Designing an antibody against a charged, helical face of an M48 peptidase

How does an antibody grip a surface where acids and bases lie side by side? A charge that suits one residue may repel its neighbor, while nonpolar groups must find rings or side-chain stems to lean on. Our target, an M48 family peptidase from the TACK group, poses this problem. Every structure and binding outcome here comes from computation, with nothing measured.

The target: MKEIRAVLDELKKELGMERRIRVELREMKVKAASVSIKKGVIRLNRYIVSNSEEKCIRYLILHELAHLKLGSTIHGDEFYKVIYSVMDRNDVEDAERRIVKSLMKLNGLSPF

The starting antibody Fv, numbered sequentially along each chain: VH: QVQLQHSGGGLEQPGGSLRISCAASGFTISTYRMSWVRQAPGKGLQWVSTISRSGSSTHYADSVRGRFTVSRDTSKNMVYLQMNSLRVEDTALYYCVKGVLGFGFWGQGTLVTVSS VL: DIQMTQSPATLSVSPGETVTLSCRASQSVRFFAAWYRHKAGQAPMILVSGASDLYSGAPARFSGSGYGTEFTLTITSLQSEDFAVYYCLQTYGDVYTFGQGTKVEVK

Structure prediction before any mutation:
């Protein structure tokens, strides 16, 4: 949790966000993360956080921060402009691929 | 407040070597892709090199590939450009910059002069 | 490499005029385009990122538009500090490229 808070605080600074945001680790089966825009709460999948490298955790936090910054859950160009303002495209794609593999393992499925 | 402080510029002969560096403050270089950009006298801006936020991937302009090496030291929050086999056309003001969608902070740059 | 071609090369205008600068990419760069103003003796200043987003601290008289291969920068009511060279940049590929520049000079 200490490392997650440090990443969150760094990313908030880079995105110019001052809003108080809580991060919770949750038992999840289908999703890697979620956000409550009204409450300012980011929820991270406990299994994914425990079994993933910093790049993936950083991407998950950034992903939900982008929704908070934009006030929207839509994954359009404006969402990806926020993402790519911090992480490059290749790192984002690599993180997404690794997160999918981790979710498949959590659900007892073969990757690919 | 973001700052990029350059050092290491100077005069070299063709075929020589030089290392220039950039100290970042106000942000952590491991959060961003870092690039080198240069401007030769009387010329436009030219992108030179990029290092990924993890440091695992580097890219170079054709004109410098094989001669220049970009690197970083995250413990010192520093980016470096090792320039080998220098040519007269490498004479330029060199900037380090951060970002992917655009470069918001440039600093003062450092002058590299290559002449015989 | 993706080439960025700017037009015109030089533009002679008076203070207070509105101008539009163009940049064309040799292949799609989506929204990975930025615009810079560069005055002699100063570092370049970013004006627009993500093709159309006015950068924080950039004057409101600047606006960008475009997607894919065609990009424009519009400057309304030119000020004295706007007589400078303007560059577009693509960051879509692994190799980044600036346009050759458009010089905006006083008439």
């Amino acid at each position: 949790m200490k490392e997650i808070r440090a990443v969150l605080d760094e990313l908030k600074k880079e995105l110019g966000m001052e809003r108080r945001i809580r991060v919770e680790l949750r038992e999840m089966k289908v999703k890697a993360a979620s956000v409550s825009i009204k409450k300012g709460v980011i929820r991270l999948n406990r299994y994914i956080v425990s079994n993933s490298e910093e790049k993936c955790i950083r991407y998950l936090i950034l992903h939900e921060l982008a929704h908070l910054k934009l006030g929207s859950t839509i994954h359009g160009d404006e969402f990806y402009k926020v993402i790519y303002s911090v992480m490059d495209r290749n790192d984002v794609e690599d993180a997404e691929r690794r997160i999918v593999k981790s979710l498949m393992k959590l659900n007892g499925l073969s990757p690919f | 407040q973001v700052q990029l402080q350059h050092s290491g510029g100077g005069l070299e002969q063709p075929g020589g070597s030089l290392r220039i560096s950039c100290a970042a403050s106000g942000f952590t270089i491991s959060t961003y892709r870092m690039s080198w950009v240069r401007q030769a006298p009387g010329k436009g801006l030219q992108w030179v090199s990029t290092i990924s936020r993890s440091g695992s991937s580097t890219h170079y302009a054709d004109s410098v590939r094989g001669r220049f090496t970009v690197s970083r030291d995250t413990s010192k929050n520093m980016v470096y450009l090792q320039m080998n086999s220098l040519r007269v056309e490498d004479t330029a003001l060199y900037y380090c910059v951060k970002g992917v969608l655009g470069f918001g902070f440039w600093g003062q740059g450092t002058l590299v002069t290559v002449s015989s | 490499d993706i080439q960025m071609t700017q037009s015109p090369a030089t533009l002679s205008v008076s203070p207070g005029e509105t101008v539009t600068l163009s940049c064309r990419a040799s292949q799609s760069v989506r929204f990975f385009a930025a615009w810079y103003r560069h005055k002699a003796g100063q570092a370049p200043m970013i004006l627009v990122s993500g093709a159309s987003d006015l950068y924080s601290g950039a004057p409101a008289r600047f606006s960008g538009s475009g997607y894919g291969t065609e990009f424009t920068l519009t400057i309304t009511s030119l000020q004295s500090e706007d007589f400078a060279v303007y560059y577009c940049l693509q960051t879509y590929g692994d190799v980044y490229t600036f346009g050759q520049g458009t010089k905006v000079e006083v008439k």

Each step modifies the incumbent, the best design so far.

Does heavy-chain R53A + light-chain A33L raise, lower or preserve binding?

Result: It raises predicted binding and becomes the incumbent. The arginine pairs with target E54 but sits near target R58; alanine only grazes target D88 and D91. Relief of repulsion may help, although the light-chain mutation, which makes no steady contact, could also contribute.

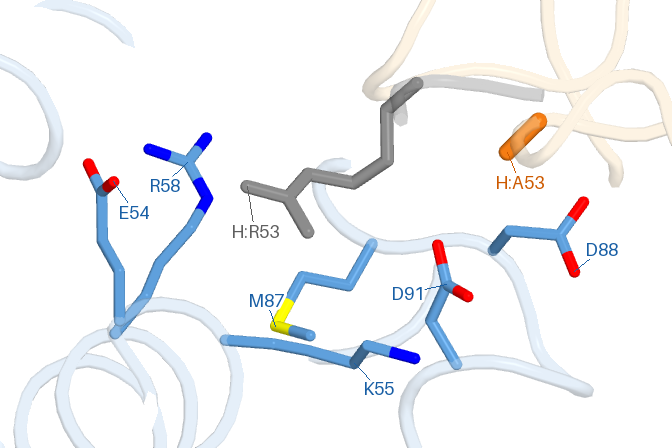
Heavy-chain R53A near target E54, R58, D88 and D91, with the old side chain gray, the new orange and target residues blue. In every panel, a dashed line is a polar contact in that particular model; a bond that most other predictions lack is treated as absent in the text.

What is the net effect of light-chain S52Q + D53R?

Result: A large predicted loss, with no reliable bound structure. The original serine and aspartate both engage target K81, so placing a positive charge beside that lysine is a plausible cause.

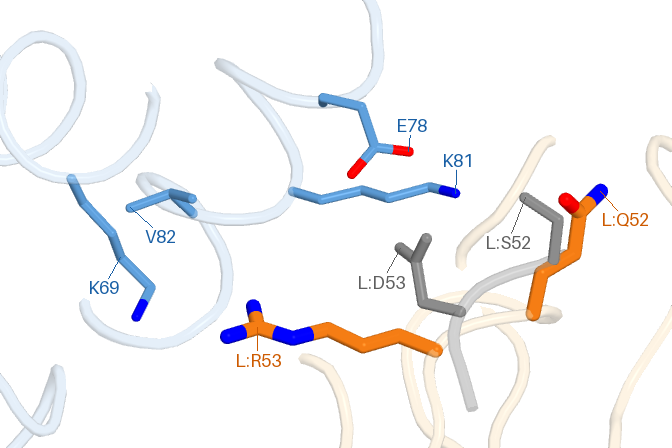
Light-chain S52Q + D53R near target E78 and K81.

Should heavy-chain T31F + R33A count as a gain-of-binding variant?

Result: Yes, it gains modelled binding, and both mutations stay. Where threonine hardly reaches the target, phenylalanine lies against its V7, E10 and R58. Alanine surrenders a salt bridge to target D88, while the heavy-chain A53 backbone gains hydrogen bonds to target D88 and D91. A closer fit seems to outweigh the lost bridge.

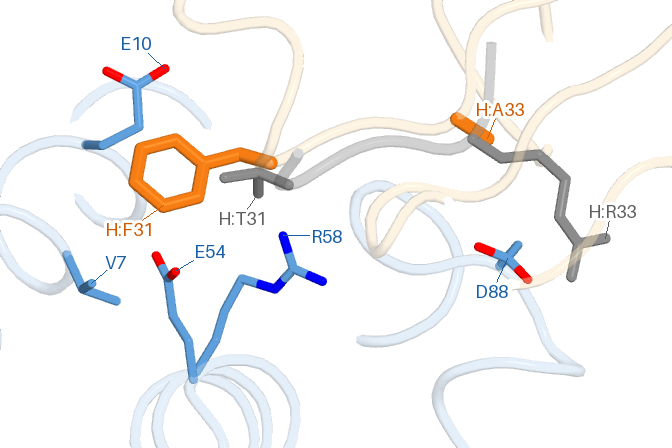
Heavy-chain T31F + R33A near target V7, E10, R58 and D88, with the old binder overlaid on the new pose.

Does heavy-chain F27A + light-chain F31L strengthen, weaken or preserve binding?

Result: It greatly weakens predicted binding, leaving no trustworthy pose. Light-chain F31 covers target D77, Y80, K81 and Y84, which leucine may fail to span. Heavy-chain F27 merely brushes target E10, but might support its own loop.

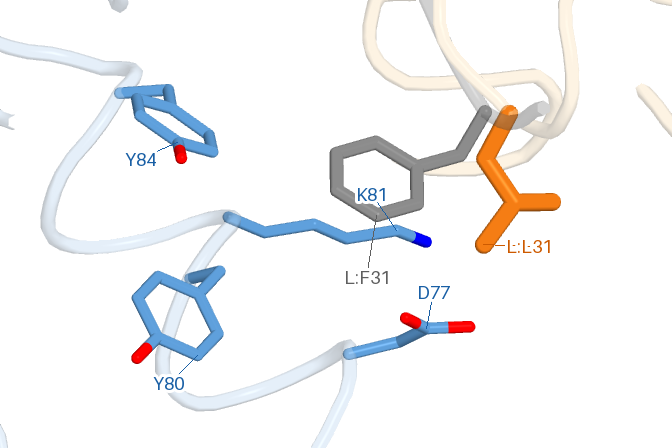
Light-chain F31L, overlaid on the earlier pose, near target D77, Y80, K81 and Y84.

What does light-chain D53W do to binding overall?

Result: A net computed loss. Tryptophan rests against target K69, V82 and S85 but forfeits the salt bridge to K81. That pairing appears worth more than the added packing, despite aspartate's closeness to target E78.

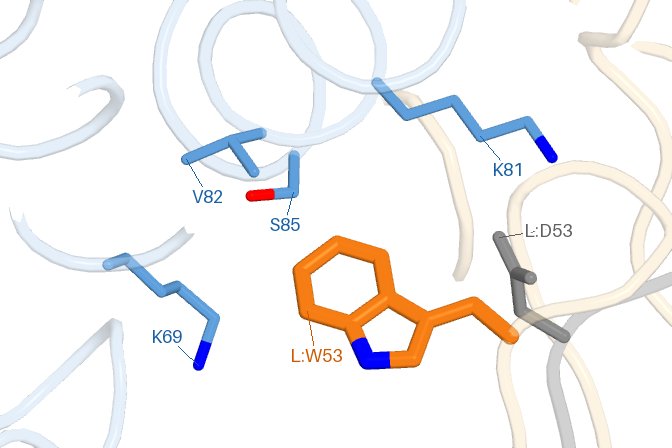
Light-chain D53W near target K69, K81, V82 and S85.

Is heavy-chain F27L + A53E a gain-of-binding variant?

Result: No, predicted binding is about the same, and the incumbent stays. Glutamate pairs with target R58 but approaches target D91, so attraction and repulsion may cancel. The leucine makes no lasting contact.

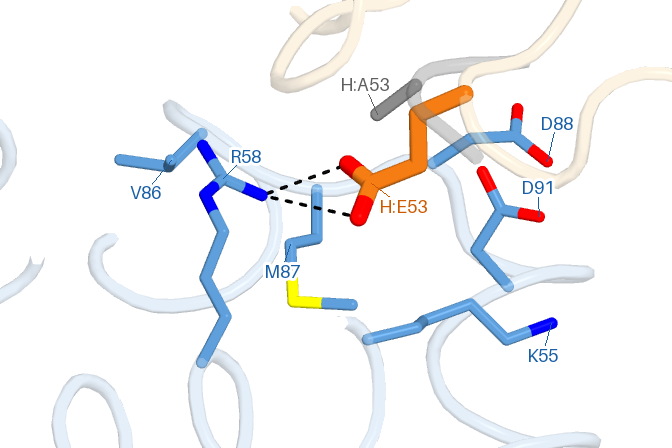
Heavy-chain A53E near target R58 and D91.

Does heavy-chain S30R raise, lower or preserve binding?

Result: It raises modelled binding and is carried forward. Serine scarcely meets target R58, whereas arginine hydrogen-bonds to it through the backbone and forms a salt bridge with target E10. These gains apparently cover the cost of bringing two arginines together.

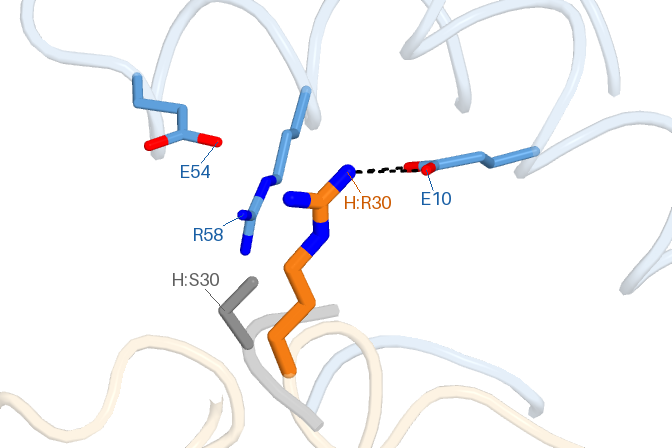
Heavy-chain S30R near target E10, E54 and R58.

What is the net effect of heavy-chain Y32H + light-chain R30D?

Result: A large predicted loss, with the antibody's placement uncertain. The tyrosine hydrogen-bonds to target E14 and leans on V86, contacts that histidine may be too short to keep. The aspartate might also be repelled by target D77.

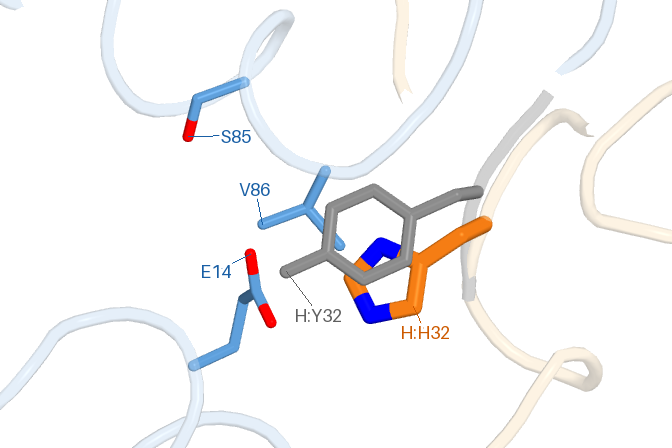
Heavy-chain Y32H near target E14, S85 and V86.

Should light-chain D94Y count as a gain?

Result: No, it loses computed binding. A hydrogen bond to target N90 gives way to simple packing, suggesting that this amide is better served by a small hydrogen-bond acceptor than by a ring.

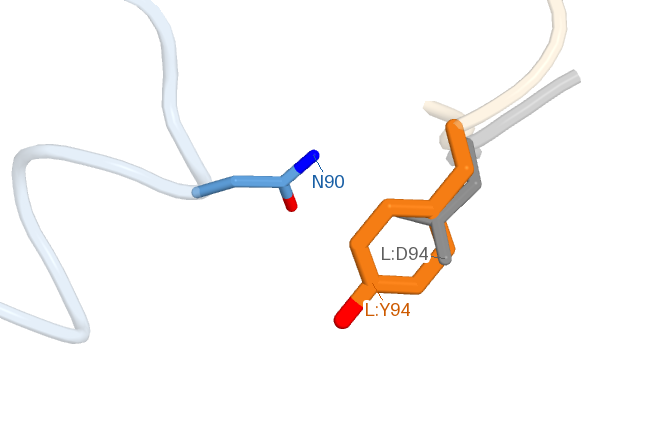
Light-chain D94Y beside target N90.

Does binding rise, fall or hold with heavy-chain G55E + G104R?

Result: It is predicted to rise, and both mutations join the incumbent. Neither glycine has a steady target contact, nor does the glutamate, but arginine hydrogen-bonds to the backbone of target E14. Meanwhile heavy-chain Y32 switches a hydrogen bond from target E14 to R58, and heavy-chain F31 moves from target E10 to E54. The new bond may help, though neither mutation is tested alone.

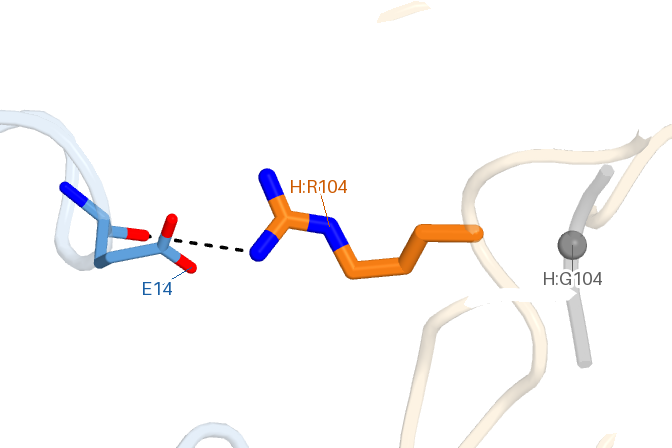
Heavy-chain G104R beside target E14.

What is the net effect of heavy-chain S54A + L101A?

Result: A large modelled loss. Removing the serine hydroxyl removes a side-chain hydrogen bond to target D91. Shortening the leucine loses its packing against target K81 and its backbone bond to Y84, although alanine still touches that tyrosine. Either loss could matter.

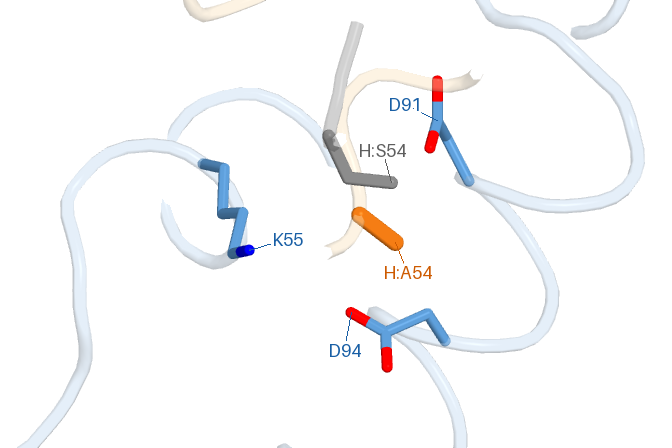
Heavy-chain S54A near target K55, D91 and D94.

Is light-chain D53H + Y92D a gain-of-binding variant?

Result: No, it loses predicted binding. The new aspartate replaces a backbone hydrogen bond to target R89 with a salt bridge, but histidine abandons target K81, and light-chain R30 loses its bridge to target D77. The new pairing seems insufficient compensation.

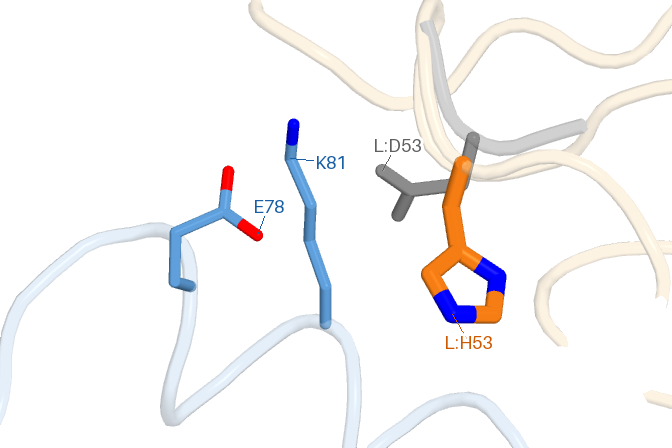
Light-chain D53H near target E78 and K81.

Does heavy-chain A53K + light-chain G93Y raise, lower or preserve binding?

Result: It lowers computed binding. Lysine lies against target K55 and loses alanine's backbone bond to target D91. Tyrosine finds no steady partner, and light-chain T91 loses its backbone bond to target R89. A positive charge may again be unwelcome at heavy-chain position 53.

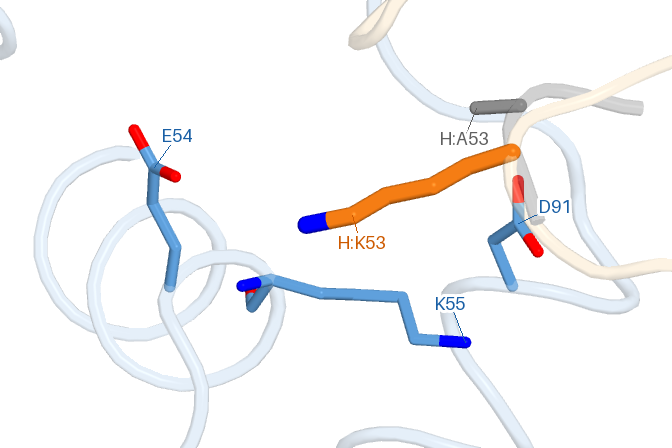
Heavy-chain A53K near target E54, K55 and D91.

What does heavy-chain V100F + light-chain F31H do to binding overall?

Result: A large predicted loss, with a shift in pose. The original valine nestles against target Y84, M87 and D88, and the light-chain phenylalanine covers the adjoining helix surface. Neither replacement holds a contact; perhaps one is too bulky and the other too polar.

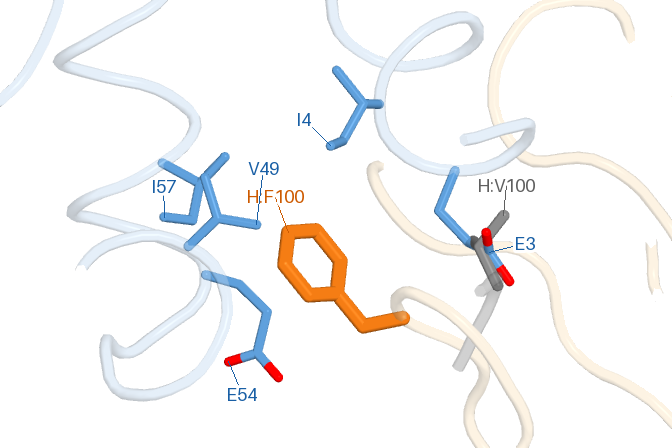
Heavy-chain V100F with target E3, I4, V49, E54 and I57, the old binder overlaid on the new pose.

Should heavy-chain S54N + light-chain Y96D count as a gain?

Result: No, it loses modelled binding. Asparagine keeps serine's hydrogen bonds to target D91, and the replaced tyrosine only skims target D88, so local contacts explain little. Elsewhere, heavy-chain R104 loses its bond to target E14.

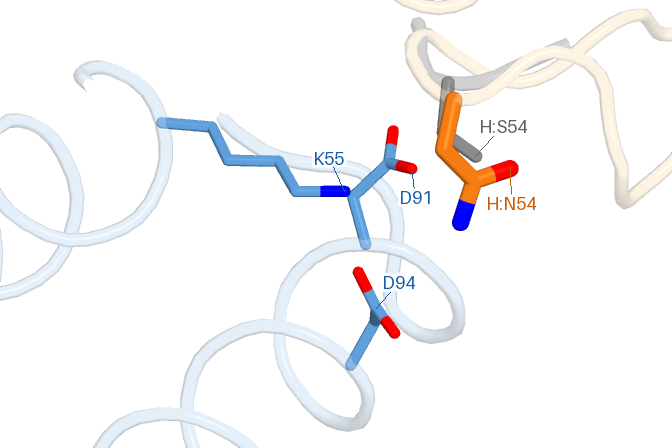
Heavy-chain S54N near target K55, D91 and D94.

Does heavy-chain G26A + L101V strengthen, weaken or preserve binding?

Result: It sharply weakens predicted binding. Heavy-chain position 26 has no steady contact either way, while valine loses leucine's hold on target K81 and Y84. Being nonpolar is apparently insufficient without the appropriate length and shape.

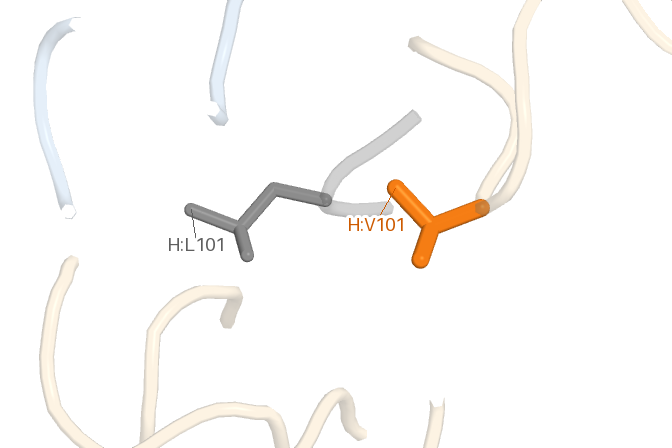
Heavy-chain L101V, with the old binder overlaid on the new pose and no target residue near enough to draw.

What is the net effect of heavy-chain L101D + light-chain D53Y?

Result: A net computed loss. Aspartate touches target Y84 and tyrosine meets target K69, V82 and S85, but both positions release target K81. Losing packing and a salt bridge to the same lysine probably outweighs the new contacts.

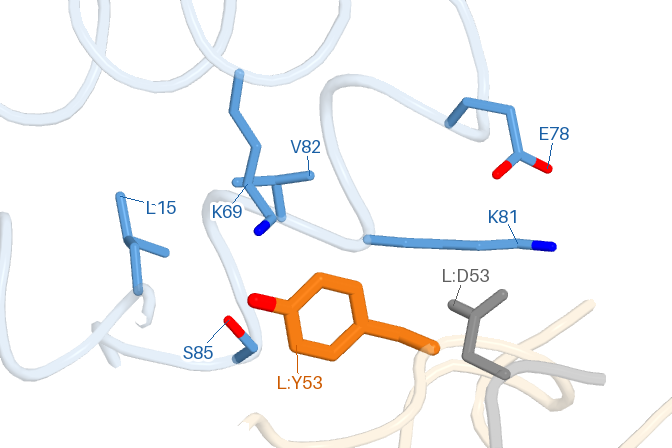
Light-chain D53Y near target K69, K81, V82 and S85.

The best design therefore carries heavy-chain S30R + T31F + R33A + R53A + G55E + G104R and light-chain A33L. It is predicted to bind far better than the start, with a confidently modelled interface.

Its sequence: VH: QVQLQHSGGGLEQPGGSLRISCAASGFTIRFYAMSWVRQAPGKGLQWVSTISASESSTHYADSVRGRFTVSRDTSKNMVYLQMNSLRVEDTALYYCVKGVLGFRFWGQGTLVTVSS VL: DIQMTQSPATLSVSPGETVTLSCRASQSVRFFLAWYRHKAGQAPMILVSGASDLYSGAPARFSGSGYGTEFTLTITSLQSEDFAVYYCLQTYGDVYTFGQGTKVEVK

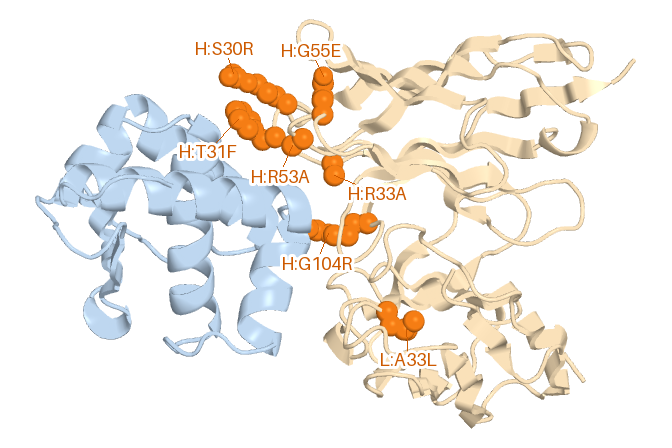
The final complex, with the target pale blue, the antibody pale orange and mutated side chains as orange spheres.

So what does this target want? Around its K81 and Y84, the predictions favor fitted nonpolar side chains, namely light-chain F31 and heavy-chain V100 and L101, with light-chain D53 answering the lysine's charge. Around target E10, E14 and R58, they favor aromatics at heavy-chain positions 31 and 32 and long-reaching arginines at 30 and 104. Near target N90 and D91, they favor small residues that hydrogen-bond through backbone or side chain: heavy-chain A53 and S54, and light-chain D94.

The predictions discourage trading those polar bonds for bulk, shortening heavy-chain L101, or placing a positive charge at heavy-chain position 53. Only heavy-chain position 30 and light-chain positions 53 and 94 are tested alone, so the other preferences are inferences from paired mutations.